The target was an LPD7 domain-containing protein from Campylobacter jejuni, possibly a single domain of it: MYQNIKHDFSNYYFDKEKKEFFNRKLDFKVQDNGDSIALNSKNSQNMSEKVSLMLKMAMAKGWDLDNLNIKGSDKFKAEYYKQIAEIQKNKIKELENDLKAKEQKNNE

The starting design was a 75-residue minibinder: QEETPAERKARQEASLAAAERLAKELGIPVVEGEEYELAEEEARKKGGKPIQTYILENPPPNSAAARLRRLLLLL

The two are predicted to dock like this:
């Protein structure tokens, strides 16, 4: 189960002109540059939330998450790949459950 | 099979619109100009450390061979 923070966005703003998310409490920015997404931050804390937002943006853009160039610290890259793996694992689990439910109905 | 300047512009504009749609879906206020600058200025008063940058970059979907390869991998 991956972390889901969708219900706690009260400290965010999105600037329509800059195409940029800003979190006032944690003091970081995530900017949409069209073909890139940039996280600008003063520290490496809360990397899970920061990467989660960047991944939500990439998926909203329809990007292939296995084909992105990734630039940053080893900690950033590790969190990125951790969250990608969690997304794929949950999708596989849901598909397995759907197949089992379908097989049980057909056999009954 | 080269992407035209008009096609490139349309793709980039569509990509940029996705972030605003995401903000609305998450219930994040979409603001303009002065309101955002005031919020950013207040947050800056609290900071003092150098800013570090982390990037996810989508390479261009530009060649017929690259597009065909991606389609074949999806089949």
């Amino acid at each position: 189960m991956y972390q889901n923070i969708k219900h706690d966005f009260s400290n965010y703003y999105f600037d329509k002109e800059k195409k940029e998310f800003f979190n006032r409490k944690l003091d970081f920015k995530v900017q949409d540059n069209g073909d890139s997404i940039a996280l600008n931050s003063k520290n490496s804390q809360n990397m899970s939330e920061k990467v989660s937002l960047m991944l939500k943006m990439a998926m909203a853009k329809g990007w292939d998450l296995d084909n992105l160039n990734i630039k940053g610290s080893d900690k950033f890259k590790a969190e990125y790949y951790k969250q990608i793996a969690e997304i794929q694992k949950n999708k596989i689990k849901e598909l397995e459950n759907d197949l089992k439910a379908k097989e049980q109905k057909n056999n009954e | 099979q080269e992407e035209t300047p008009a096609e490139r512009k349309a793709r980039q504009e569509a990509s940029l619109a996705a972030a605003e749609r995401l903000a609305k879906e998450l219930g994040i206020p979409v603001v303009e100009g002065e309101e955002y600058e005031l919020a950013e200025e207040e947050a800056r008063k609290k900071g003092g450390k150098p800013i570090q940058t982390y990037i996810l970059e989508n390479p261009p979907p530009n060649s017929a061979a690259a597009r065909l390869r991606r389609l074949l991998l999806l089949l």

The binder's first helix lay across target Phe14, Phe21, Met57 and Lys61, beside the turn at Asn33 and Gly34. The following binder loop paired backbone to backbone with target Phe14 and Lys16, then continued toward Phe22. Further on, a short binder strand hydrogen-bonded to target Ile37 and Leu39 on one side and Asn69 and Lys71 on the other. All structures and outcomes here were predicted by computation, and none was measured.

The first mutant combined L16W and L38T. Binder Leu16, in the first helix, rested against target Lys19, Asp32, Asn33 and Gly34, while Leu38, in a binder loop, had no lasting contact. The pair was expected to enhance affinity and became the parent sequence. Trp16 kept the same neighbours and added a hydrogen bond to the backbone of target Asp32. An indole offers a broad face and a donor that leucine lacks, a plausible explanation, although neither change was tested alone.

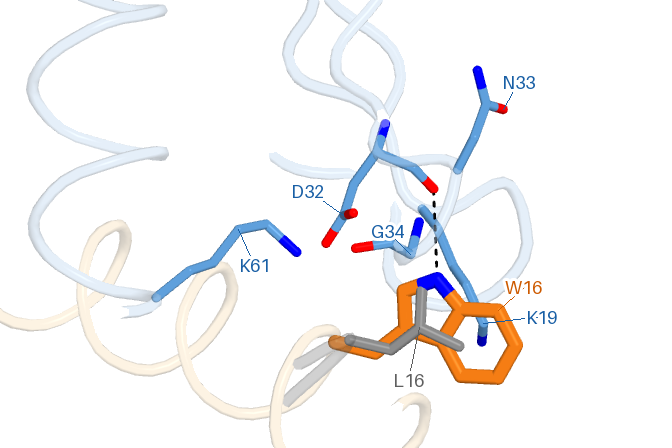
L16W beside target Lys19, Asp32, Asn33 and Gly34, with the old side chain gray, the new one orange and target residues blue. Dashes in these pictures mark polar contacts in a single prediction; the text goes by what most predictions agree on, which may be fewer bonds.

Next came W16T with Y36A. Besides that tryptophan, this replaced a loop tyrosine that touched target Tyr13 and Phe22 and hydrogen-bonded to Asp15 and Glu20. The model made this mutant less likely to bind. Thr16 reached only target Lys19, and Ala36 stayed by target Tyr13 and Asp15 without the side-chain hydrogen bonds. Losing either ring could have been responsible.

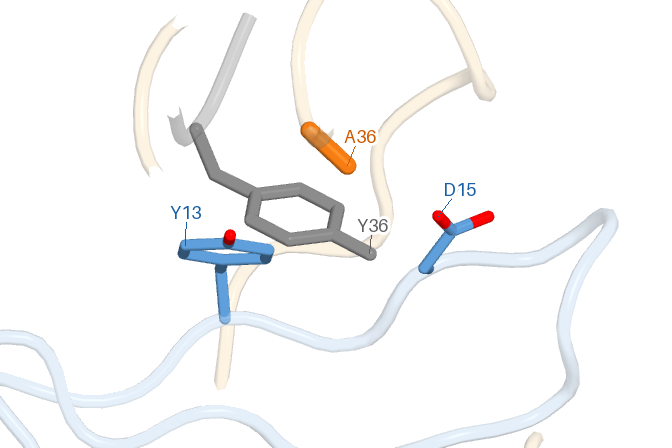
Y36A near target Tyr13 and Asp15, with the old binder laid onto the new pose.

W16T was then paired with Y36F, removing the indole from the target turn and the hydroxyl from beside target Asp15 and Glu20. This was predicted to be deleterious. Phe36 touched only target Tyr13, and Thr16 again only target Lys19. Keeping a ring at position 36 was evidently not enough to rescue the pair.

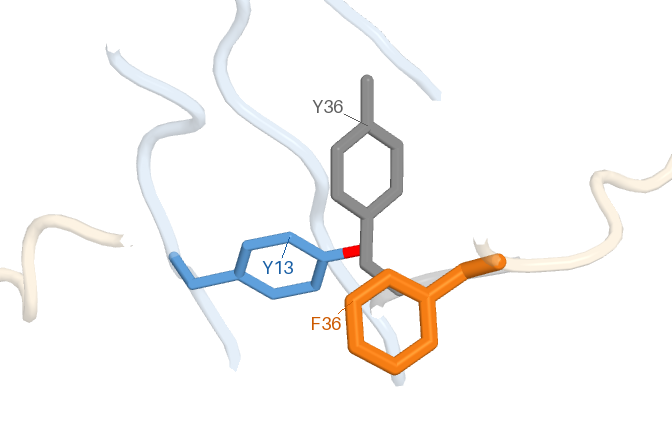
Y36F near target Tyr13, with the old binder superposed on the new pose.

Another mutant joined W16T to E32N, changing the tryptophan at the turn and a binder loop glutamate that sat near the like-charged target Glu17. The combination was expected to hurt. Asn32 lay against target Glu17 without that repulsion, but Thr16 again lost the turn, which points to the missing tryptophan as the likelier cost.

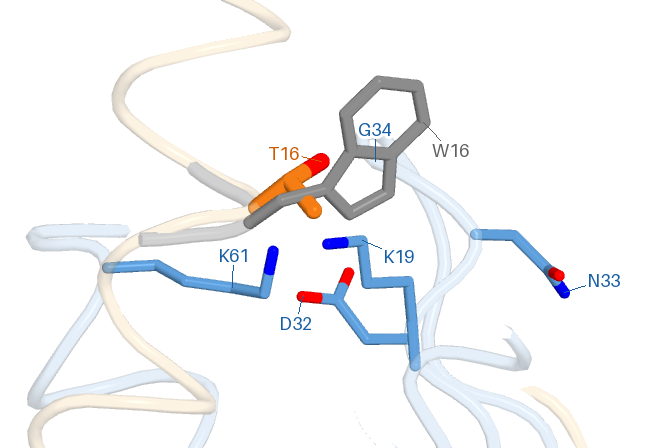
W16T with target Lys19, Asp32, Asn33 and Gly34.

Q52P and I55T lay just before and within the binder strand. Gln52 had made a backbone hydrogen bond with target Ser41, and Ile55 had both paired with and leaned on target Lys71. Predicted to stabilize the complex, both changes entered the parent sequence. Pro52 met target Lys42, while Thr55 kept the backbone pairing and touched target Ala38. Proline may have stiffened the approach to the strand, and the branched threonine suits an extended backbone. Binder Tyr36 also changed partners, so the cause need not have been local.

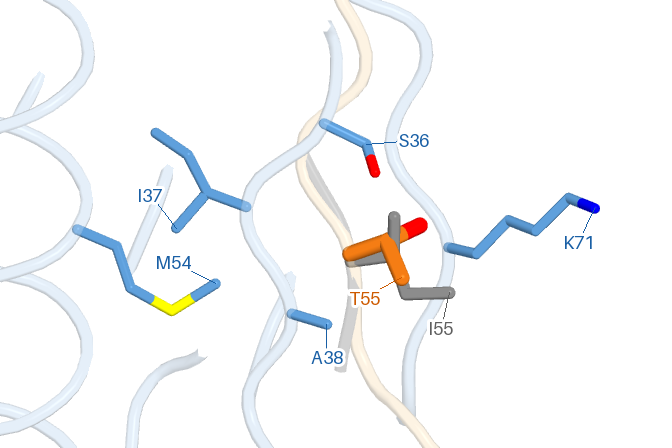
I55T among target Ser36, Ile37, Ala38 and Lys71.

E40Y and N58S followed. Glu40, in the binder's second helix, hydrogen-bonded to the target loop from Ser41 to Asn43, and binder Asn58, just past the strand, lay against target Trp63 and Leu68. The changes were expected to reduce affinity. Tyr40 gave up those hydrogen bonds for contact with target Lys29 and Asn40. Ser58 kept a backbone bond to target Asp35 but no longer reached Leu68. Either loss might account for the result.

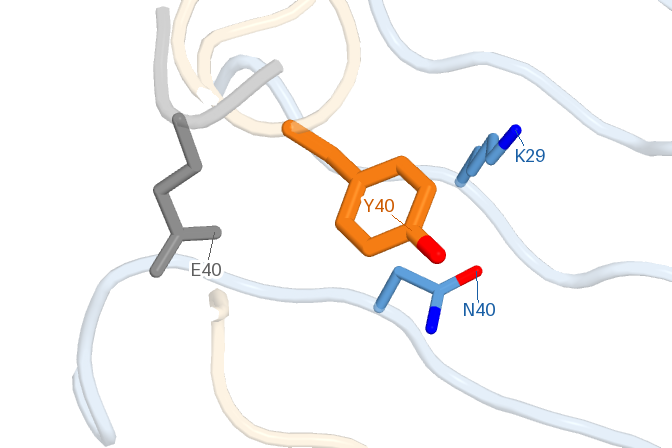
E40Y near target Lys29 and Asn40, with the old binder laid onto the new pose.

In the first helix, W16K and E20W replaced the tryptophan at the target turn and a glutamate lying on target Phe14 and Lys16. This mutant was far less likely to bind, by the model. Lys16 touched only target Gly34, and Trp20 found no partners beyond the glutamate's. A tryptophan one helical turn along apparently could not substitute, and a positive charge near target Lys19 may have added to the cost.

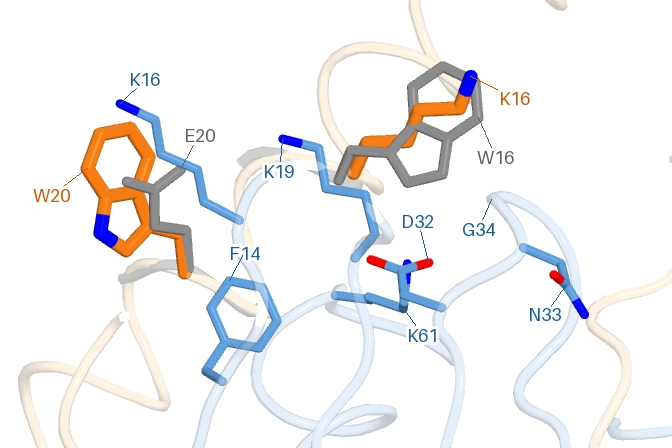
W16K and E20W with target Phe14, Lys16, Lys19 and Gly34.

L26V came with Y36D. Leu26, at the end of the binder's first helix, touched target Phe9. Binder Tyr36 by now lay against target Phe22, Arg24 and Lys29 and hydrogen-bonded to Asp27. The pair was predicted to destabilize the complex. Val26 still reached target Phe9, whereas Asp36 had no persistent partner. A short carboxylate probably could not replace the ring's packing, particularly near target Asp27.

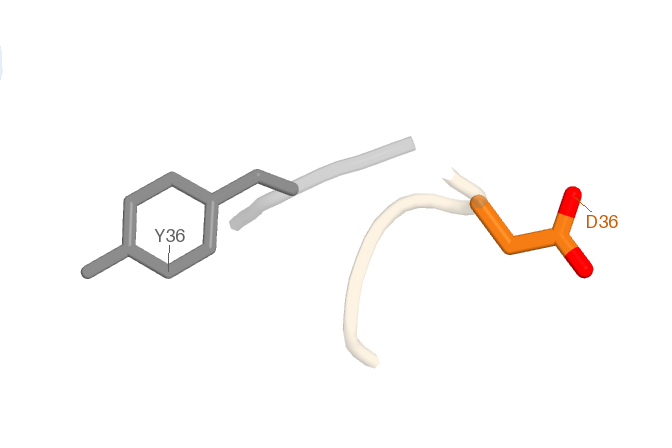
Y36D, with the old binder laid onto the new pose and no target residue near enough to draw.

Y36E and P52K altered that same tyrosine and the proline resting on target Lys42. They were expected to reduce affinity sharply. Glu36 only grazed target Arg24, while Lys52 made a backbone hydrogen bond with target Ser41. The longer acid seemed no substitute for tyrosine either, though losing the proline's rigidity may also have mattered.

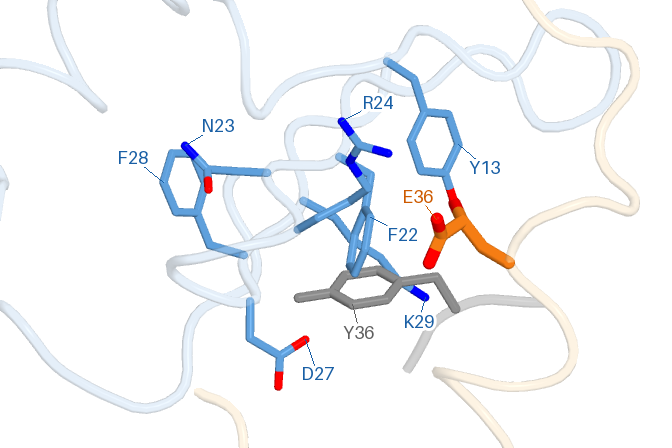
Y36E with target Phe22, Arg24, Asp27 and Lys29.

The next mutant carried S15Q and E40T. Ser15, in the binder's first helix, bridged the backbone of target Gly34 and target Lys61 with hydrogen bonds, and binder Glu40 held the target's Ser41 loop. The prediction was strongly deleterious. Gln15 bonded to target Lys61 and Trp63 but let go of Gly34, and Thr40 merely brushed target Asn40. Glutamine was perhaps too long for its place, and threonine too short.

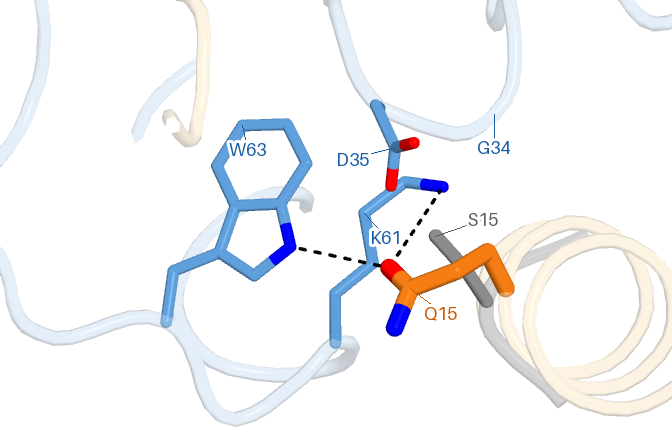
S15Q among target Gly34, Asp35, Lys61 and Trp63.

W16T was also tried with T38F. Binder Trp16 covered target Lys19, Asn33 and Gly34, and binder Thr38 now touched target Asp27 and Phe28. Together the changes were expected to hurt considerably. Phe38 found target Phe28, Lys29 and Asn40, while Thr16 again kept only target Lys19. Uncovering the turn probably contributed, and the bulky phenylalanine may have disturbed its own loop, where binder Glu34 lost a backbone bond to target Asp15.

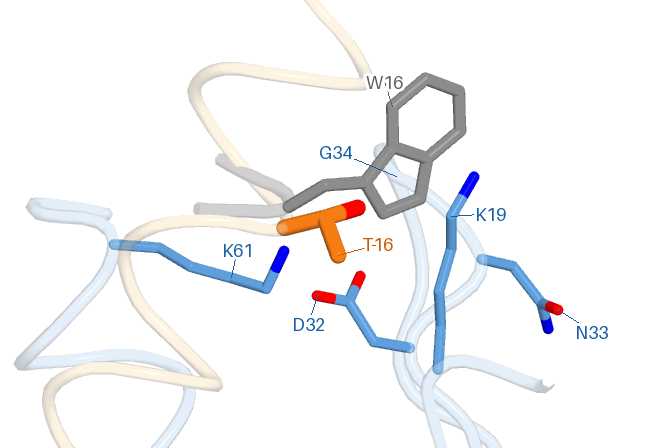
W16T beside target Lys19, Asn33, Gly34 and Lys61.

R11S and E25K both fell in the first helix, where Arg11 formed a salt bridge with target Asp35 and binder Glu25 made no regular contact. By the model, binding became less likely. Neither new residue engaged the target, so the lost salt bridge was the simplest explanation, although the charge reversal could not be excluded.

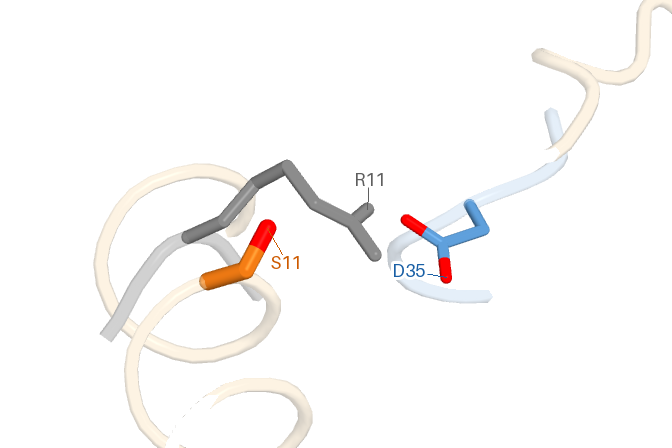
R11S with target Asp35.

W16R and Y36P exchanged the rings that lay on the target turn and beside target Phe22 and Arg24. They were predicted to destabilize the complex severely. Arg16 bonded to the backbone of target Asn33 and touched Gly34 but left Lys19, and Pro36 had no stable contact. The new hydrogen bond apparently could not repay so much lost aromatic packing.

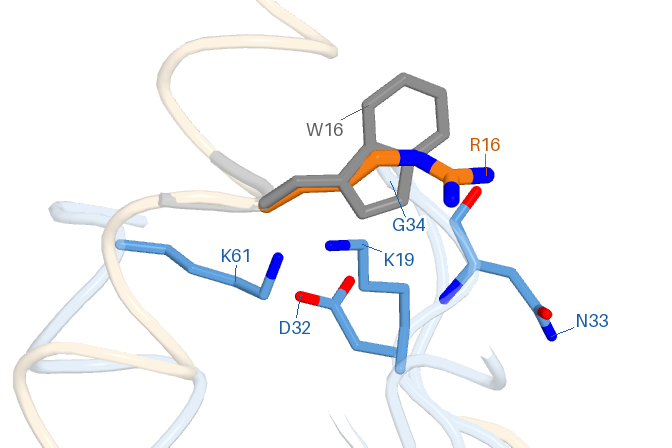
W16R with target Lys19, Asp32, Asn33 and Gly34.

Q12I and N58P changed two neighbours of target Asp35. Gln12 hydrogen-bonded to it from the binder's first helix, and binder Asn58 did so through its backbone while touching target Trp63 and Leu68. This mutant was predicted to be beneficial and became the parent sequence. Ile12 settled against target Gly34 and Asp35, and Pro58 kept the packing on target Trp63 and Leu68 without the backbone bond. Binder Arg8 took over the salt bridge from Arg11. Added nonpolar contact and a stiffer loop may have outweighed the lost hydrogen bonds.

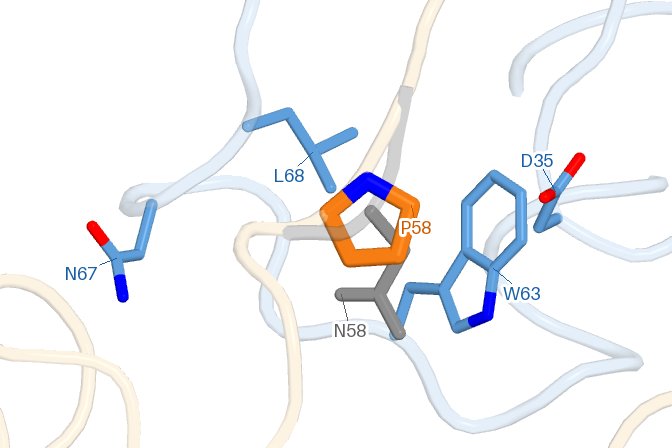
N58P among target Asp35, Trp63, Asn67 and Leu68.

L22F and V30I enlarged a helix leucine lying on target Lys56, Met57 and Ala60, and a loop valine touching target Phe14 and Lys16. The effect was predicted to be neutral, and the parent sequence stayed. Phe22 of the binder gained target Phe9 and Phe21 but lost Met57, while Ile30 kept the valine's partners. The extra bulk seemed mainly to trade contacts.

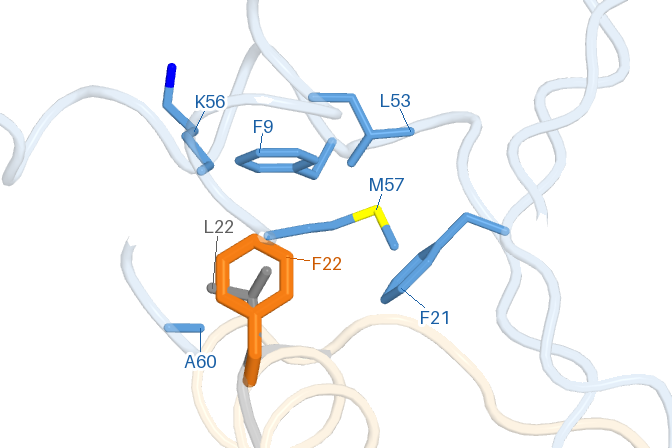
L22F with target Phe9, Phe21, Lys56, Met57 and Ala60.

A19S was combined with L22F, changing the same leucine and a helix alanine that only skimmed target Phe14, Phe21, Asp32 and Lys61. Affinity was expected to stay about the same, and neither change was kept. Ser19 touched both target rings and hydrogen-bonded to Asp32 and Lys61, while the new phenylalanine again reached target Phe21. The added contacts did not explain the flat result; burying a hydroxyl may have cost what its bonds returned.

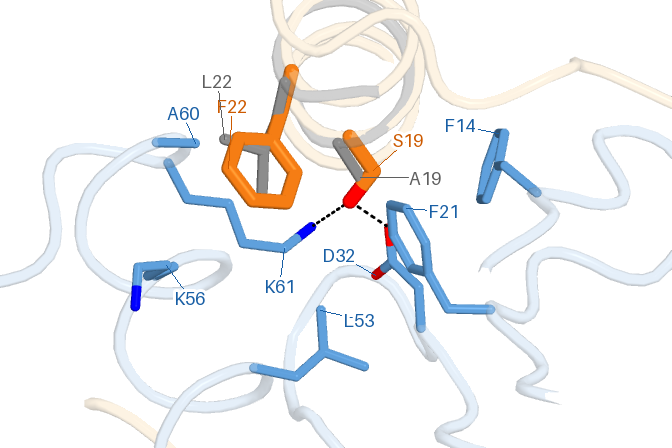
L22F and A19S with target Phe14, Phe21, Asp32, Lys56 and Lys61.

The best design carried Q12I, L16W, L38T, Q52P, I55T and N58P. Its interface was confidently predicted, and by the model it was far more likely to bind than the start: QEETPAERKARIEASWAAAERLAKELGIPVVEGEEYETAEEEARKKGGKPIPTYTLEPPPPNSAAARLRRLLLLL

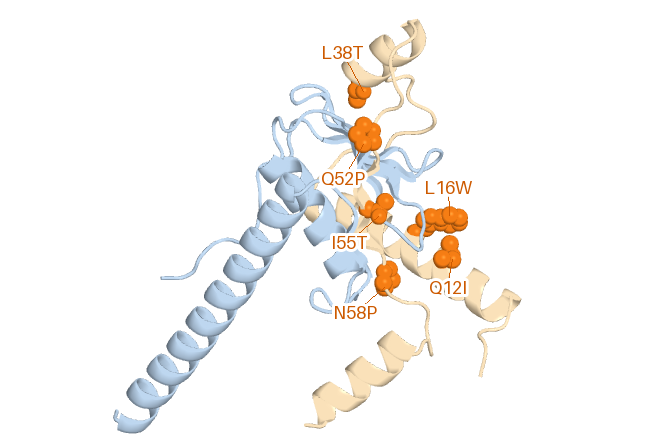
The whole final complex, with the target pale blue, the binder pale orange and side chains that differ from the start as orange spheres.

Since changes always came in pairs, preferences at single positions remain inferences. In the binder's first helix, the predictions favored tryptophan at 16 over the target's Asn33 and Gly34 turn, a small hydrogen-bonding serine at 15, isoleucine at 12, and an arginine within reach of target Asp35. Further along the binder, they favored tyrosine at 36 against target Phe22, Arg24 and Asp27, glutamate at 40 for the target's Ser41 loop, and prolines at 52 and 58 flanking a strand with threonine at 55. The modelled interface also rested on features never varied: binder Ile28 among the target's aromatic rings, backbone pairing through binder Pro29 and Val31, and binder Tyr54 and Leu56 in the hydrophobic patch around target Phe76.

The predictions argued against threonine or a positive charge at binder position 16, against replacing Tyr36, whether with alanine, phenylalanine, proline or an acid, and against giving up the polar contacts at 15 and 40. Extra bulk at 22 and 30, or a hydroxyl at 19, brought no predicted advantage.